# Substitutions in an antibody Fv against RNA polymerase subunit omega

The target, DNA-directed RNA polymerase subunit omega from Pseudomonadota: MARITVDDCLKMIPNRFDMTMAATARARQIAIGSTPMVDAARDKPTVIALRELAKGKVGLEILNTIR

The starting Fv: VH: EVQLVQSGAEVKKPGSSVKVSCKASGYTFYNQYISWVRQAPGQGLEWMGVINPKYGTTNYAQKFQGRVTITADESTSTAYMELSSLRSEDTAVYYCARAQFGGYFDLKYWGQGTLVTVSS VL: NFMLTQPHSVSESPGKTVTISCTRSSGSISNDDVQWYQQRPGSAPTTVIYEGNKRPSGVPDRFSGSIDSSSNSASLTISGLKTEDEADYYCQSFDFSNRELVFGGGTKLTVL

Folding the sequences together gives this model.
Amino acid sequence: MARITVDDCLKMIPNRFDMTMAATARARQIAIGSTPMVDAARDKPTVIALRELAKGKVGLEILNTIR
Amino acid sequence: EVQLVQSGAEVKKPGSSVKVSCKASGYTFYNQYISWVRQAPGQGLEWMGVINPKYGTTNYAQKFQGRVTITADESTSTAYMELSSLRSEDTAVYYCARAQFGGYFDLKYWGQGTLVTVSS
Amino acid sequence: NFMLTQPHSVSESPGKTVTISCTRSSGSISNDDVQWYQQRPGSAPTTVIYEGNKRPSGVPDRFSGSIDSSSNSASLTISGLKTEDEADYYCQSFDFSNRELVFGGGTKLTVL
């Protein structure tokens, strides 16, 4: 898939704070060894997390795993 | 376990509206989208639209724009689909469904279906 | 917008292998965007393949999925056919432009 934008993520989680928290939580999971749900394509964990979020592989439910 | 339980079958006249409910259990309701899919007798599956219950934001298939309204009630963990200006070709089984993950790009959990019959 | 085209019906004998195709009309098909559903009469659909080639828990390993980039298609393959596999099968993908789910027209599998 081509480039992912913040606007693509906001279509899935239409609140910047909630979207950023979800992406950050997922990026931490990837950074400590969780398997990406998209092709990693040598991207950094933060980029992988945003691509997952834009593709609907991750949503608000990730915030429950932080607490 | 995730469960989606829908309201019972309905018989409607042309020109009227129908509102089908979908009560969710086994997960945190506002964390997950709810899609609605219909299937006319002997026909294929047709996606109608989706709601994000936390924000109340919706997206409707172009075919149903202007006739479908999807809503959600957090306090009862229930989604609703209302279809107006009913015609005989709206006779179908209506399903609510939820994805496995946080988006709505797949449909893992399905309600039992609600038959809506539109007849004069 | 794109369409997903499936054969209307396929049939095969018990114990044999059948493949159901799903061709995307525009834009590239990819593994992480394709689901396959089985629907028996009177029942809601159930997922037999998700993300192109993954099986949910409880789905037998005789069900498999694949993508062919050159024909822009996905395939559901069922080996060791059983009479209980007789059902309608739908592929499904996501239209990122309109953010809508797109279903194939469905394939009726008959096990003779």
């Amino acid at each position: 898939m081509a480039r992912i934008t913040v606007d693509d993520c906001l279509k899935m989680i239409p609140n910047r704070f909630d979207m950023t928290m979800a992406a950050t939580a997922r990026a931490r999971q990837i950074a400590i060894g969780s398997t990406p749900m998209v092709d990693a394509a040598r991207d950094k964990p933060t980029v992988i997390a945003l691509r997952e979020l834009a593709k609907g592989k991750v949503g608000l439910e990730i915030l429950n795993t932080i607490r | 376990e995730v469960q989606l339980v829908q309201s019972g079958a309905e018989v409607k006249k042309p020109g009227s509206s129908v509102k089908v409910s979908c009560k969710a259990s086994g997960y945190t309701f506002y964390n997950q989208y709810i899609s609605w899919v219909r299937q006319a007798p002997g026909q294929g599956l047709e996606w109608m639209g989706v709601i994000n219950p936390k924000y109340g934001t919706t997206n409707y298939a172009q075919k149903f724009q202007g006739r479908v309204t999807i809503t959600a009630d957090e306090s009862t963990s229930t989604a609703y689909m209302e279809l107006s200006s009913l015609r005989s070709e709206d006779t179908a089984v209506y399903y609510c469904a939820r994805a496995q993950f946080g988006g709505y790009f797949d449909l893992k959990y399905w309600g039992q279906g609600t038959l809506v019959t539109v007849s004069s | 917008n794109f369409m997903l085209t499936q054969p209307h019906s396929v049939s095969e004998s018990p114990g044999k292998t059948v493949t159901i195709s799903c061709t995307r009309s525009s834009g590239s098909i990819s593994n992480d965007d394709v689901q396959w559903y089985q629907q028996r009469p009177g029942s809601a659909p159930t997922t037999v393949i998700y993300e192109g080639n993954k099986r949910p828990s409880g789905v037998p390993d005789r069900f498999s999925g694949s993508i062919d980039s050159s024909s822009n298609s996905a395939s559901l393959t069922i080996s060791g056919l059983k009479t209980e596999d007789e059902a309608d099968y739908y592929c499904q993908s996501f239209d990122f432009s309109n953010r809508e789910l797109v279903f194939g027209g469905g394939t009726k599998l008959t096990v003779l």

Numbering runs sequentially along each chain. Binder residues carry a VH or VL label; all others belong to the target.

At the starting site, CDR-H2 covers target I13, P14, N15, D18 and L60, while CDR-H1 reaches M12, L60 and E61. CDR-H3 lies against M12, E61 and the loop carrying G56 and K57. Acidic VL residues pair with K55 and K57, and CDR-L3 meets K11, M12, A54 and K55. All structures and binding effects here are model predictions, not experimental measurements. Each step modifies the incumbent, the best design so far, and is compared with it.

## 1. VH Y55W

VH Y55, in CDR-H2, rests against target I13, P14, N15 and L60 and hydrogen-bonds to D18. With tryptophan the design ranks far worse and cannot be placed reliably on the target. The indole is probably too bulky here, and it lacks the hydroxyl that suits D18. The incumbent stands.

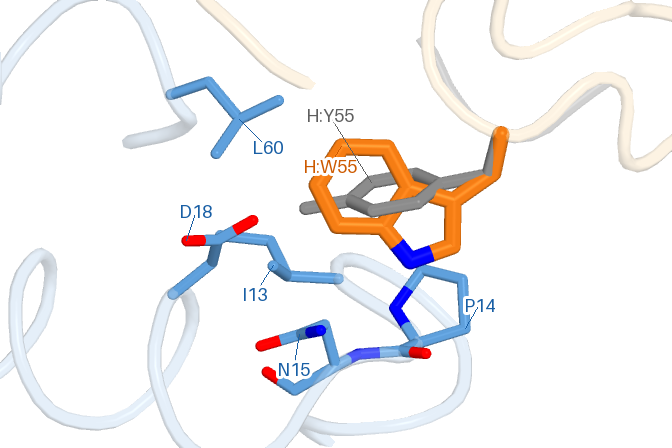
VH Y55W laid onto the incumbent's pose near target I13, P14, N15, D18 and L60, with the old side chain gray, the new one orange and target residues blue. Only one of the repeated predictions is pictured each time, with dashes for its possible hydrogen bonds; only those that persist from model to model count as bonds in the text.

## 2. VH Y55L

Leucine replaces the same tyrosine, offering a smaller, aliphatic group to the patch around target P14 and D18. This variant is predicted to bind far worse, again without a dependable pose. Taken with tryptophan, it suggests that hydrophobicity is insufficient and that tyrosine's shape, hydroxyl or both matter. VH Y55 stays.

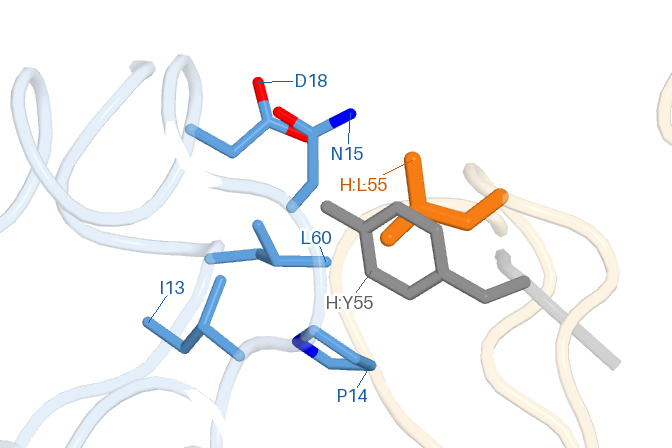
VH Y55L with target I13, P14, N15, D18 and L60.

## 3. VH Y33F

In CDR-H1, VH Y33 touches target M12 and hydrogen-bonds to its backbone. Removing the hydroxyl leaves the ranking essentially unchanged, so the incumbent is retained. Phenylalanine keeps the M12 packing without the hydrogen bond, which seems to contribute little in this setting.

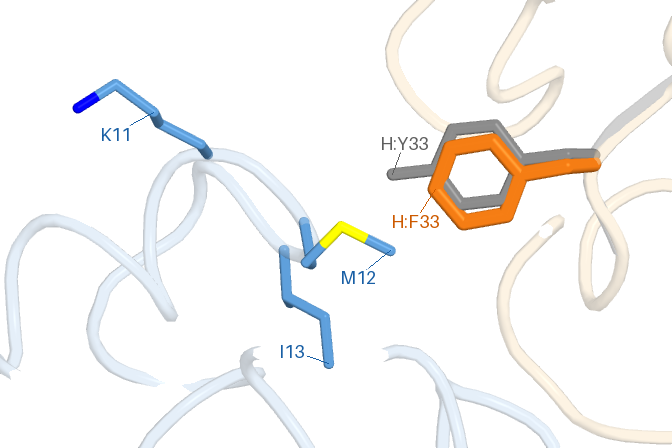
VH Y33F beside target K11, M12 and I13.

## 4. VH F105D

VH F105, in CDR-H3, only grazes target K55. With aspartate the modelled interface improves, and the variant becomes the incumbent.

VH D105 lies against G56 and K57, forming a backbone hydrogen bond with the former and a salt bridge with the latter. VH Y104 also gains a backbone bond to G56, VL D32 reaches V38, and VL F94 meets K55. In exchange, VH Y33 loses its M12 packing, VH F101 its K57 contact and VH G102 its bond to E61. A short acidic side chain plausibly complements the lysine while letting the backbones settle together.

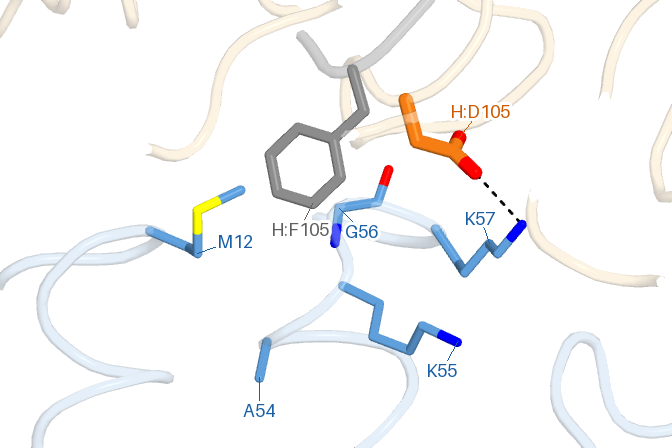
VH F105D with target M12, A54, K55, G56 and K57.

## 5. VH Y30N and VH Q32N

Both positions lie in CDR-H1, where VH Y30 has no persistent target contact and VH Q32 leans on target E61. The pair ranks better and is carried forward. VH N30 merely brushes L60, VH N32 brushes E61, and VL F96 loses its K55 contact. These contacts do not explain the gain, and neither substitution can be credited alone.

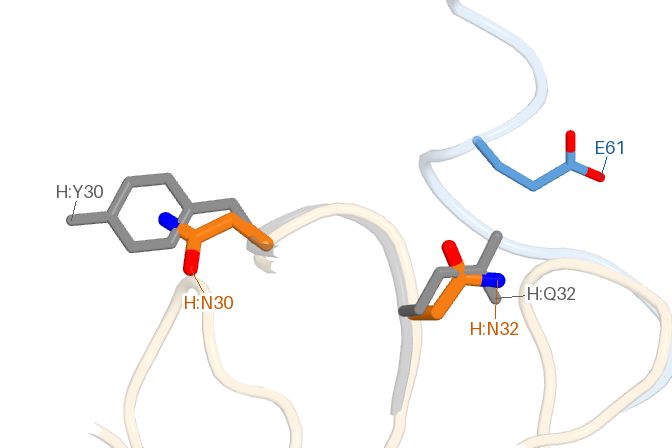
VH Y30N and VH Q32N near target E61.

## 6. VH G103Y and VH Y104N

In CDR-H3, VH G103 skims target G56 through G59, while VH Y104 contacts M12 and shares a backbone hydrogen bond with G56. The double substitution is computed to be unfavorable and is dropped.

The pose shifts, leaving VH Y103 faintly touching N15 and VH N104 without a lasting partner. VH D105 loses its hold on G56, and VH F101 leaves M37. Added bulk at the glycine, loss of the neighboring ring, or both could displace the loop.

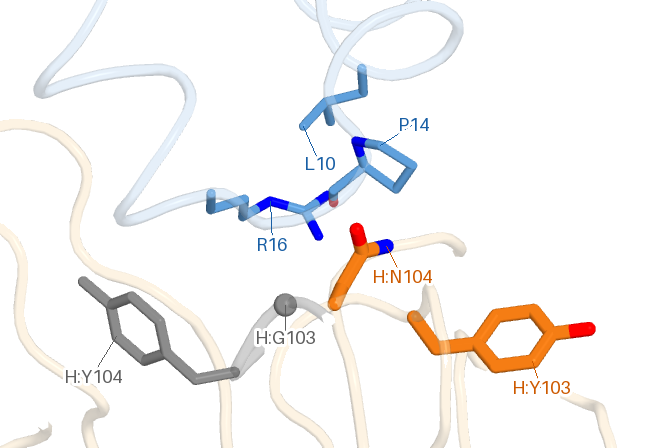
VH G103Y and VH Y104N, with the incumbent laid onto the new pose, near target L10, P14 and R16.

## 7. VH Q100A

VH Q100, also in CDR-H3, makes no sustained contact with the target. Trimming it to alanine is predicted to destabilize the complex greatly, and no reliable pose emerges. Direct contacts offer no explanation; the glutamine may support the loop's conformation. It remains in the incumbent.

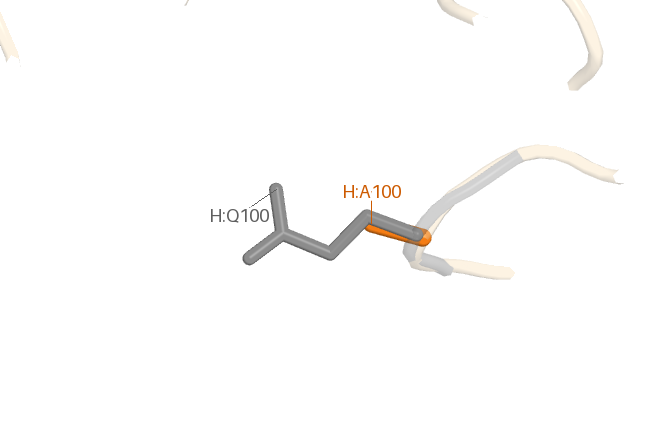
VH Q100A laid onto the incumbent's pose, with no target residue close enough to draw.

## 8. VH D105W and VL D32Y

Aromatic residues replace two aspartates. VH D105 engages target G56 and K57, while VL D32, in CDR-L1, touches V38, pairs with K55 and has a backbone hydrogen bond to K57. The variant ranks far worse and is set aside, its placement uncertain. Trading negative charge for bulk beside these lysines is a likely cause, although the two effects cannot be separated.

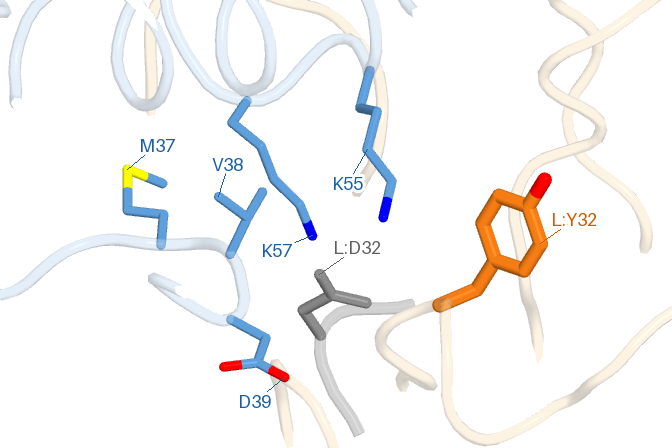
VL D32Y laid onto the incumbent's pose near target M37, V38, D39, K55 and K57.

## 9. VH D105E

Glutamate keeps the charge that VH D105 presents to target K57 and adds one methylene. The modelled interface deteriorates sharply, so aspartate stays. Yet the G56 backbone bond, the packing against G56 and K57, and the salt bridge all persist. The contacts therefore leave the loss unexplained, though the longer side chain may maintain them only under strain.

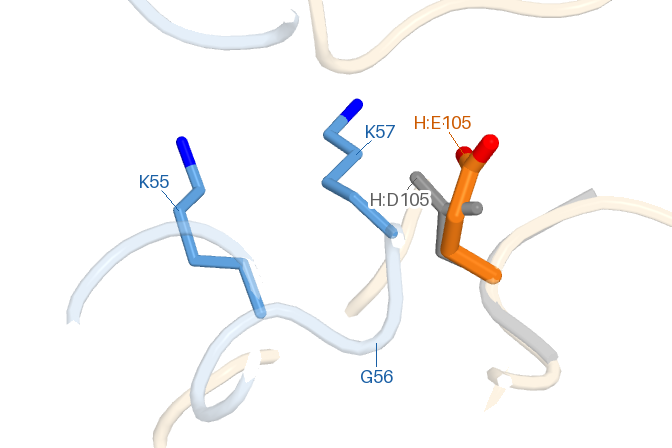
VH D105E beside target K55, G56 and K57.

## 10. VH T57M

VH T57, in CDR-H2, makes only glancing contact with target P14. Methionine is predicted to stabilize the complex and joins the incumbent. It lies across K11, M12 and P14, probably because a long, flexible, nonpolar side chain can cover surface beyond threonine's reach.

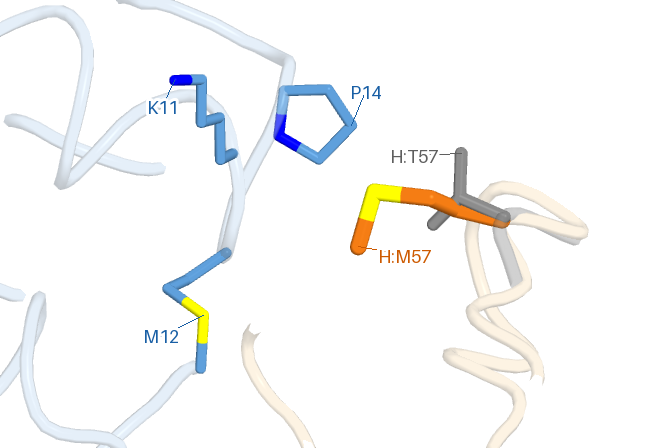
VH T57M with target K11, M12 and P14.

## 11. VL R99Y

In CDR-L3, VL R99 now forms a salt bridge with target D8 and rests on K11 and M12, close to the positive charge of K11. Tyrosine is computed to be strongly unfavorable, and arginine is kept.

The ring preserves the K11 and M12 packing but cannot form the salt bridge. Elsewhere, VH M57 leaves K11, VL F94 leaves K55, VL F96 trades I4 for K55, and VH N31 gains L60. Pairing with D8 appears to outweigh any repulsion from K11.

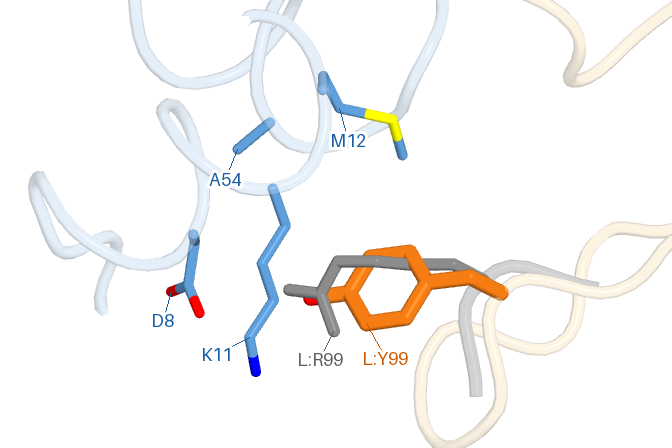
VL R99Y among target D8, K11, M12 and A54.

## 12. VH N32S and VH D105P

VH N32 lightly touches target E61, and VH D105 bonds to the G56 backbone and pairs with K57. With serine and proline in their places, the design is predicted to bind far worse. The incumbent holds.

VH S32 has no stable contact. VH P105 still sits against G56 and K57 but, having neither an amide hydrogen nor a charge, loses the backbone bond and salt bridge. VL E51 pairs with K57 instead and VH N31 gains L60, while VH M57 and VL F94 lose their lysine contacts. Proline is a plausible cause, but serine may contribute.

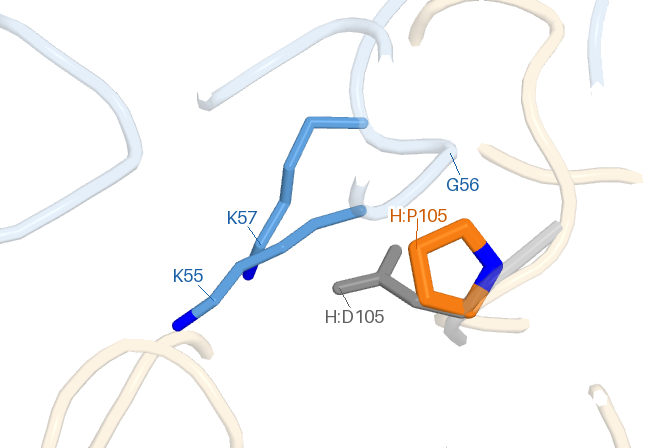
VH D105P next to target K55, G56 and K57.

## 13. VH N32Y and VH Y104Q

A ring replaces VH N32 at the fringe of target E61, and glutamine replaces VH Y104 beside M12 and G56. The combination ranks worse and is not kept.

VH Y32 presses against E61, and VH Q104 retains both the M12 packing and the G56 backbone bond. VH N31 gains L60, but VL F96 gives up I4, D8 and A54 for K55. That rearrangement may underlie the decline, which cannot be assigned to either substitution.

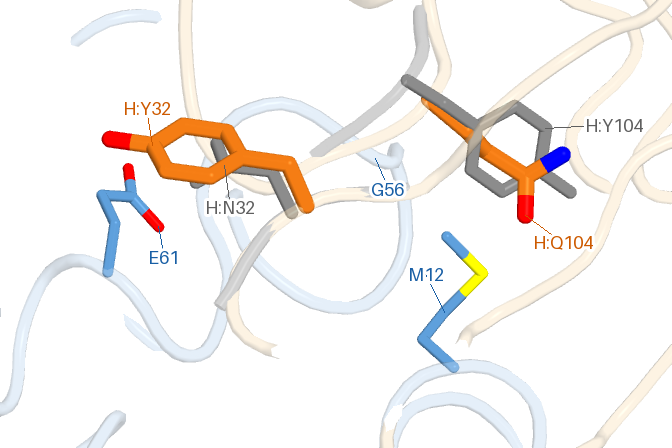
VH N32Y and VH Y104Q with target M12, G56 and E61.

## 14. VL F96M

VL F96, in CDR-L3, nestles against target I4, D8 and A54. Methionine is predicted to destabilize the complex severely, leaving no trustworthy pose. This patch may need a flat, rigid ring that a flexible hydrophobic chain cannot imitate. Phenylalanine stays.

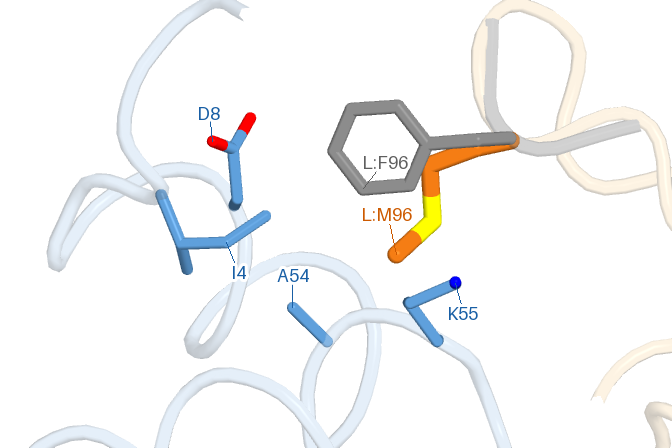
VL F96M laid onto the incumbent's pose near target I4, D8, A54 and K55.

## 15. VH N31Y

VH N31, in CDR-H1, contacts target E61, and their backbones share a hydrogen bond. The tyrosine variant is predicted to bind better and becomes the incumbent.

VH Y31 keeps the backbone bond and spreads over L60, E61, L63 and N64. Nearby, VH T28 gains a hydrogen bond to N64, and VH N32 both packs against and hydrogen-bonds to E61. The ring probably covers exposed leucine surface and helps seat the loop on this helix.

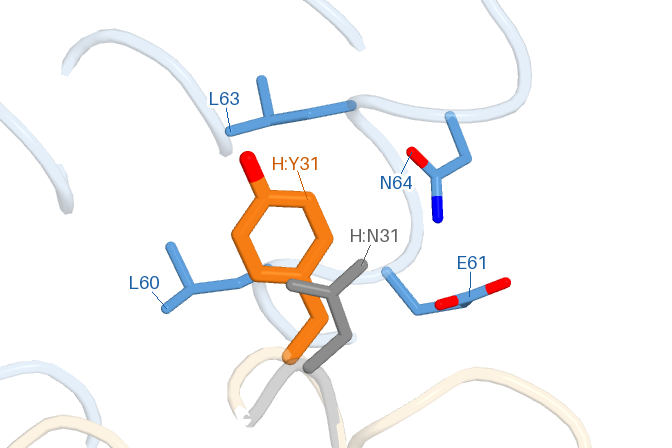
VH N31Y alongside target L60, E61, L63 and N64.

## 16. VH K54G

VH K54, in CDR-H2, forms a salt bridge with target D18 and lies against L60. Glycine ranks far worse, with no well-defined pose, and the incumbent is unchanged. The likely cost is the loss of both charge and packing, perhaps compounded by a more flexible loop.

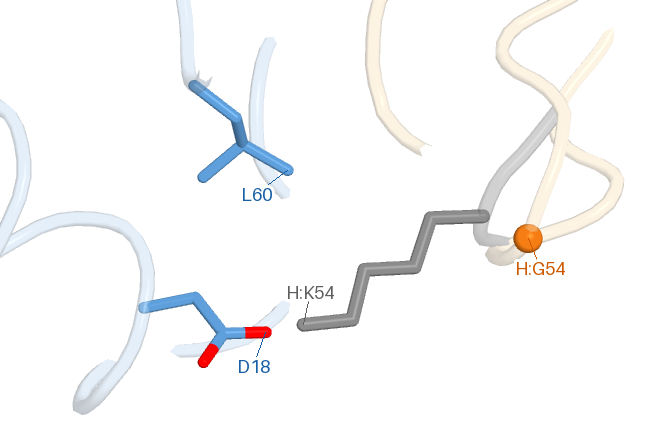
VH K54G laid onto the incumbent's pose near target D18 and L60.

## The best design

The final incumbent carries VH Y30N, N31Y, Q32N, T57M and F105D, with VL unchanged. It ranks far better than the start, and its interface is predicted with confidence.

Its sequence: VH: EVQLVQSGAEVKKPGSSVKVSCKASGYTFNYNYISWVRQAPGQGLEWMGVINPKYGMTNYAQKFQGRVTITADESTSTAYMELSSLRSEDTAVYYCARAQFGGYDDLKYWGQGTLVTVSS VL: NFMLTQPHSVSESPGKTVTISCTRSSGSISNDDVQWYQQRPGSAPTTVIYEGNKRPSGVPDRFSGSIDSSSNSASLTISGLKTEDEADYYCQSFDFSNRELVFGGGTKLTVL

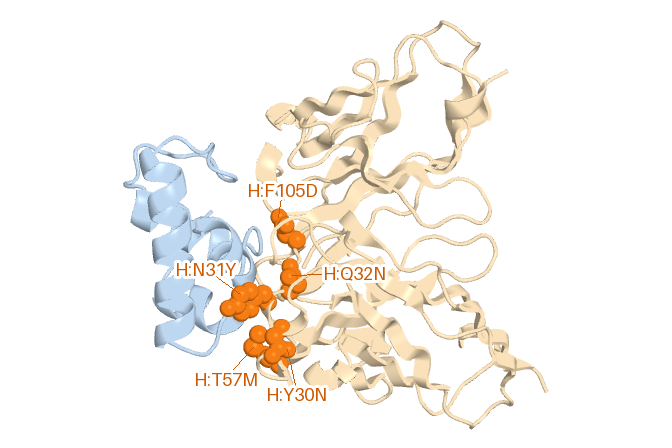
The whole final complex, with the target pale blue, the binder pale orange and side chains that differ from the start as orange spheres.

## What this target wants from a binder

The predictions favor complementary charges across the site. VH K54 pairs with target D18 and VL R99 with D8, while VH D105 meets K57 and VL D32 and VL D33 meet K55. Size matters too: VH 105 favors aspartate over glutamate, at a spot where the CDR-H3 backbone bonds to G56.

For packing, they favor tyrosine at VH 55 beside P14 and D18, phenylalanine at VL 96 against M1, I4, D8 and A54, tyrosine at VH 31 along L60 to N64, and methionine at VH 57 over K11, M12 and P14. Asparagines at VH 30 and VH 32 are supported only as a pair, and the VH Y33 hydroxyl appears dispensable in the starting design.

The predictions argue against removing the charged partners, exchanging VH Y55 or VL F96 for the other hydrophobic residues tried, or trimming VH Q100 because it lacks contacts. With weaker evidence from paired substitutions, they also favor keeping VH G103 and VH Y104 and avoiding proline or tryptophan at VH 105. Extra bulk is best placed where it reaches nearby nonpolar surface while preserving the existing salt bridges and backbone bonds.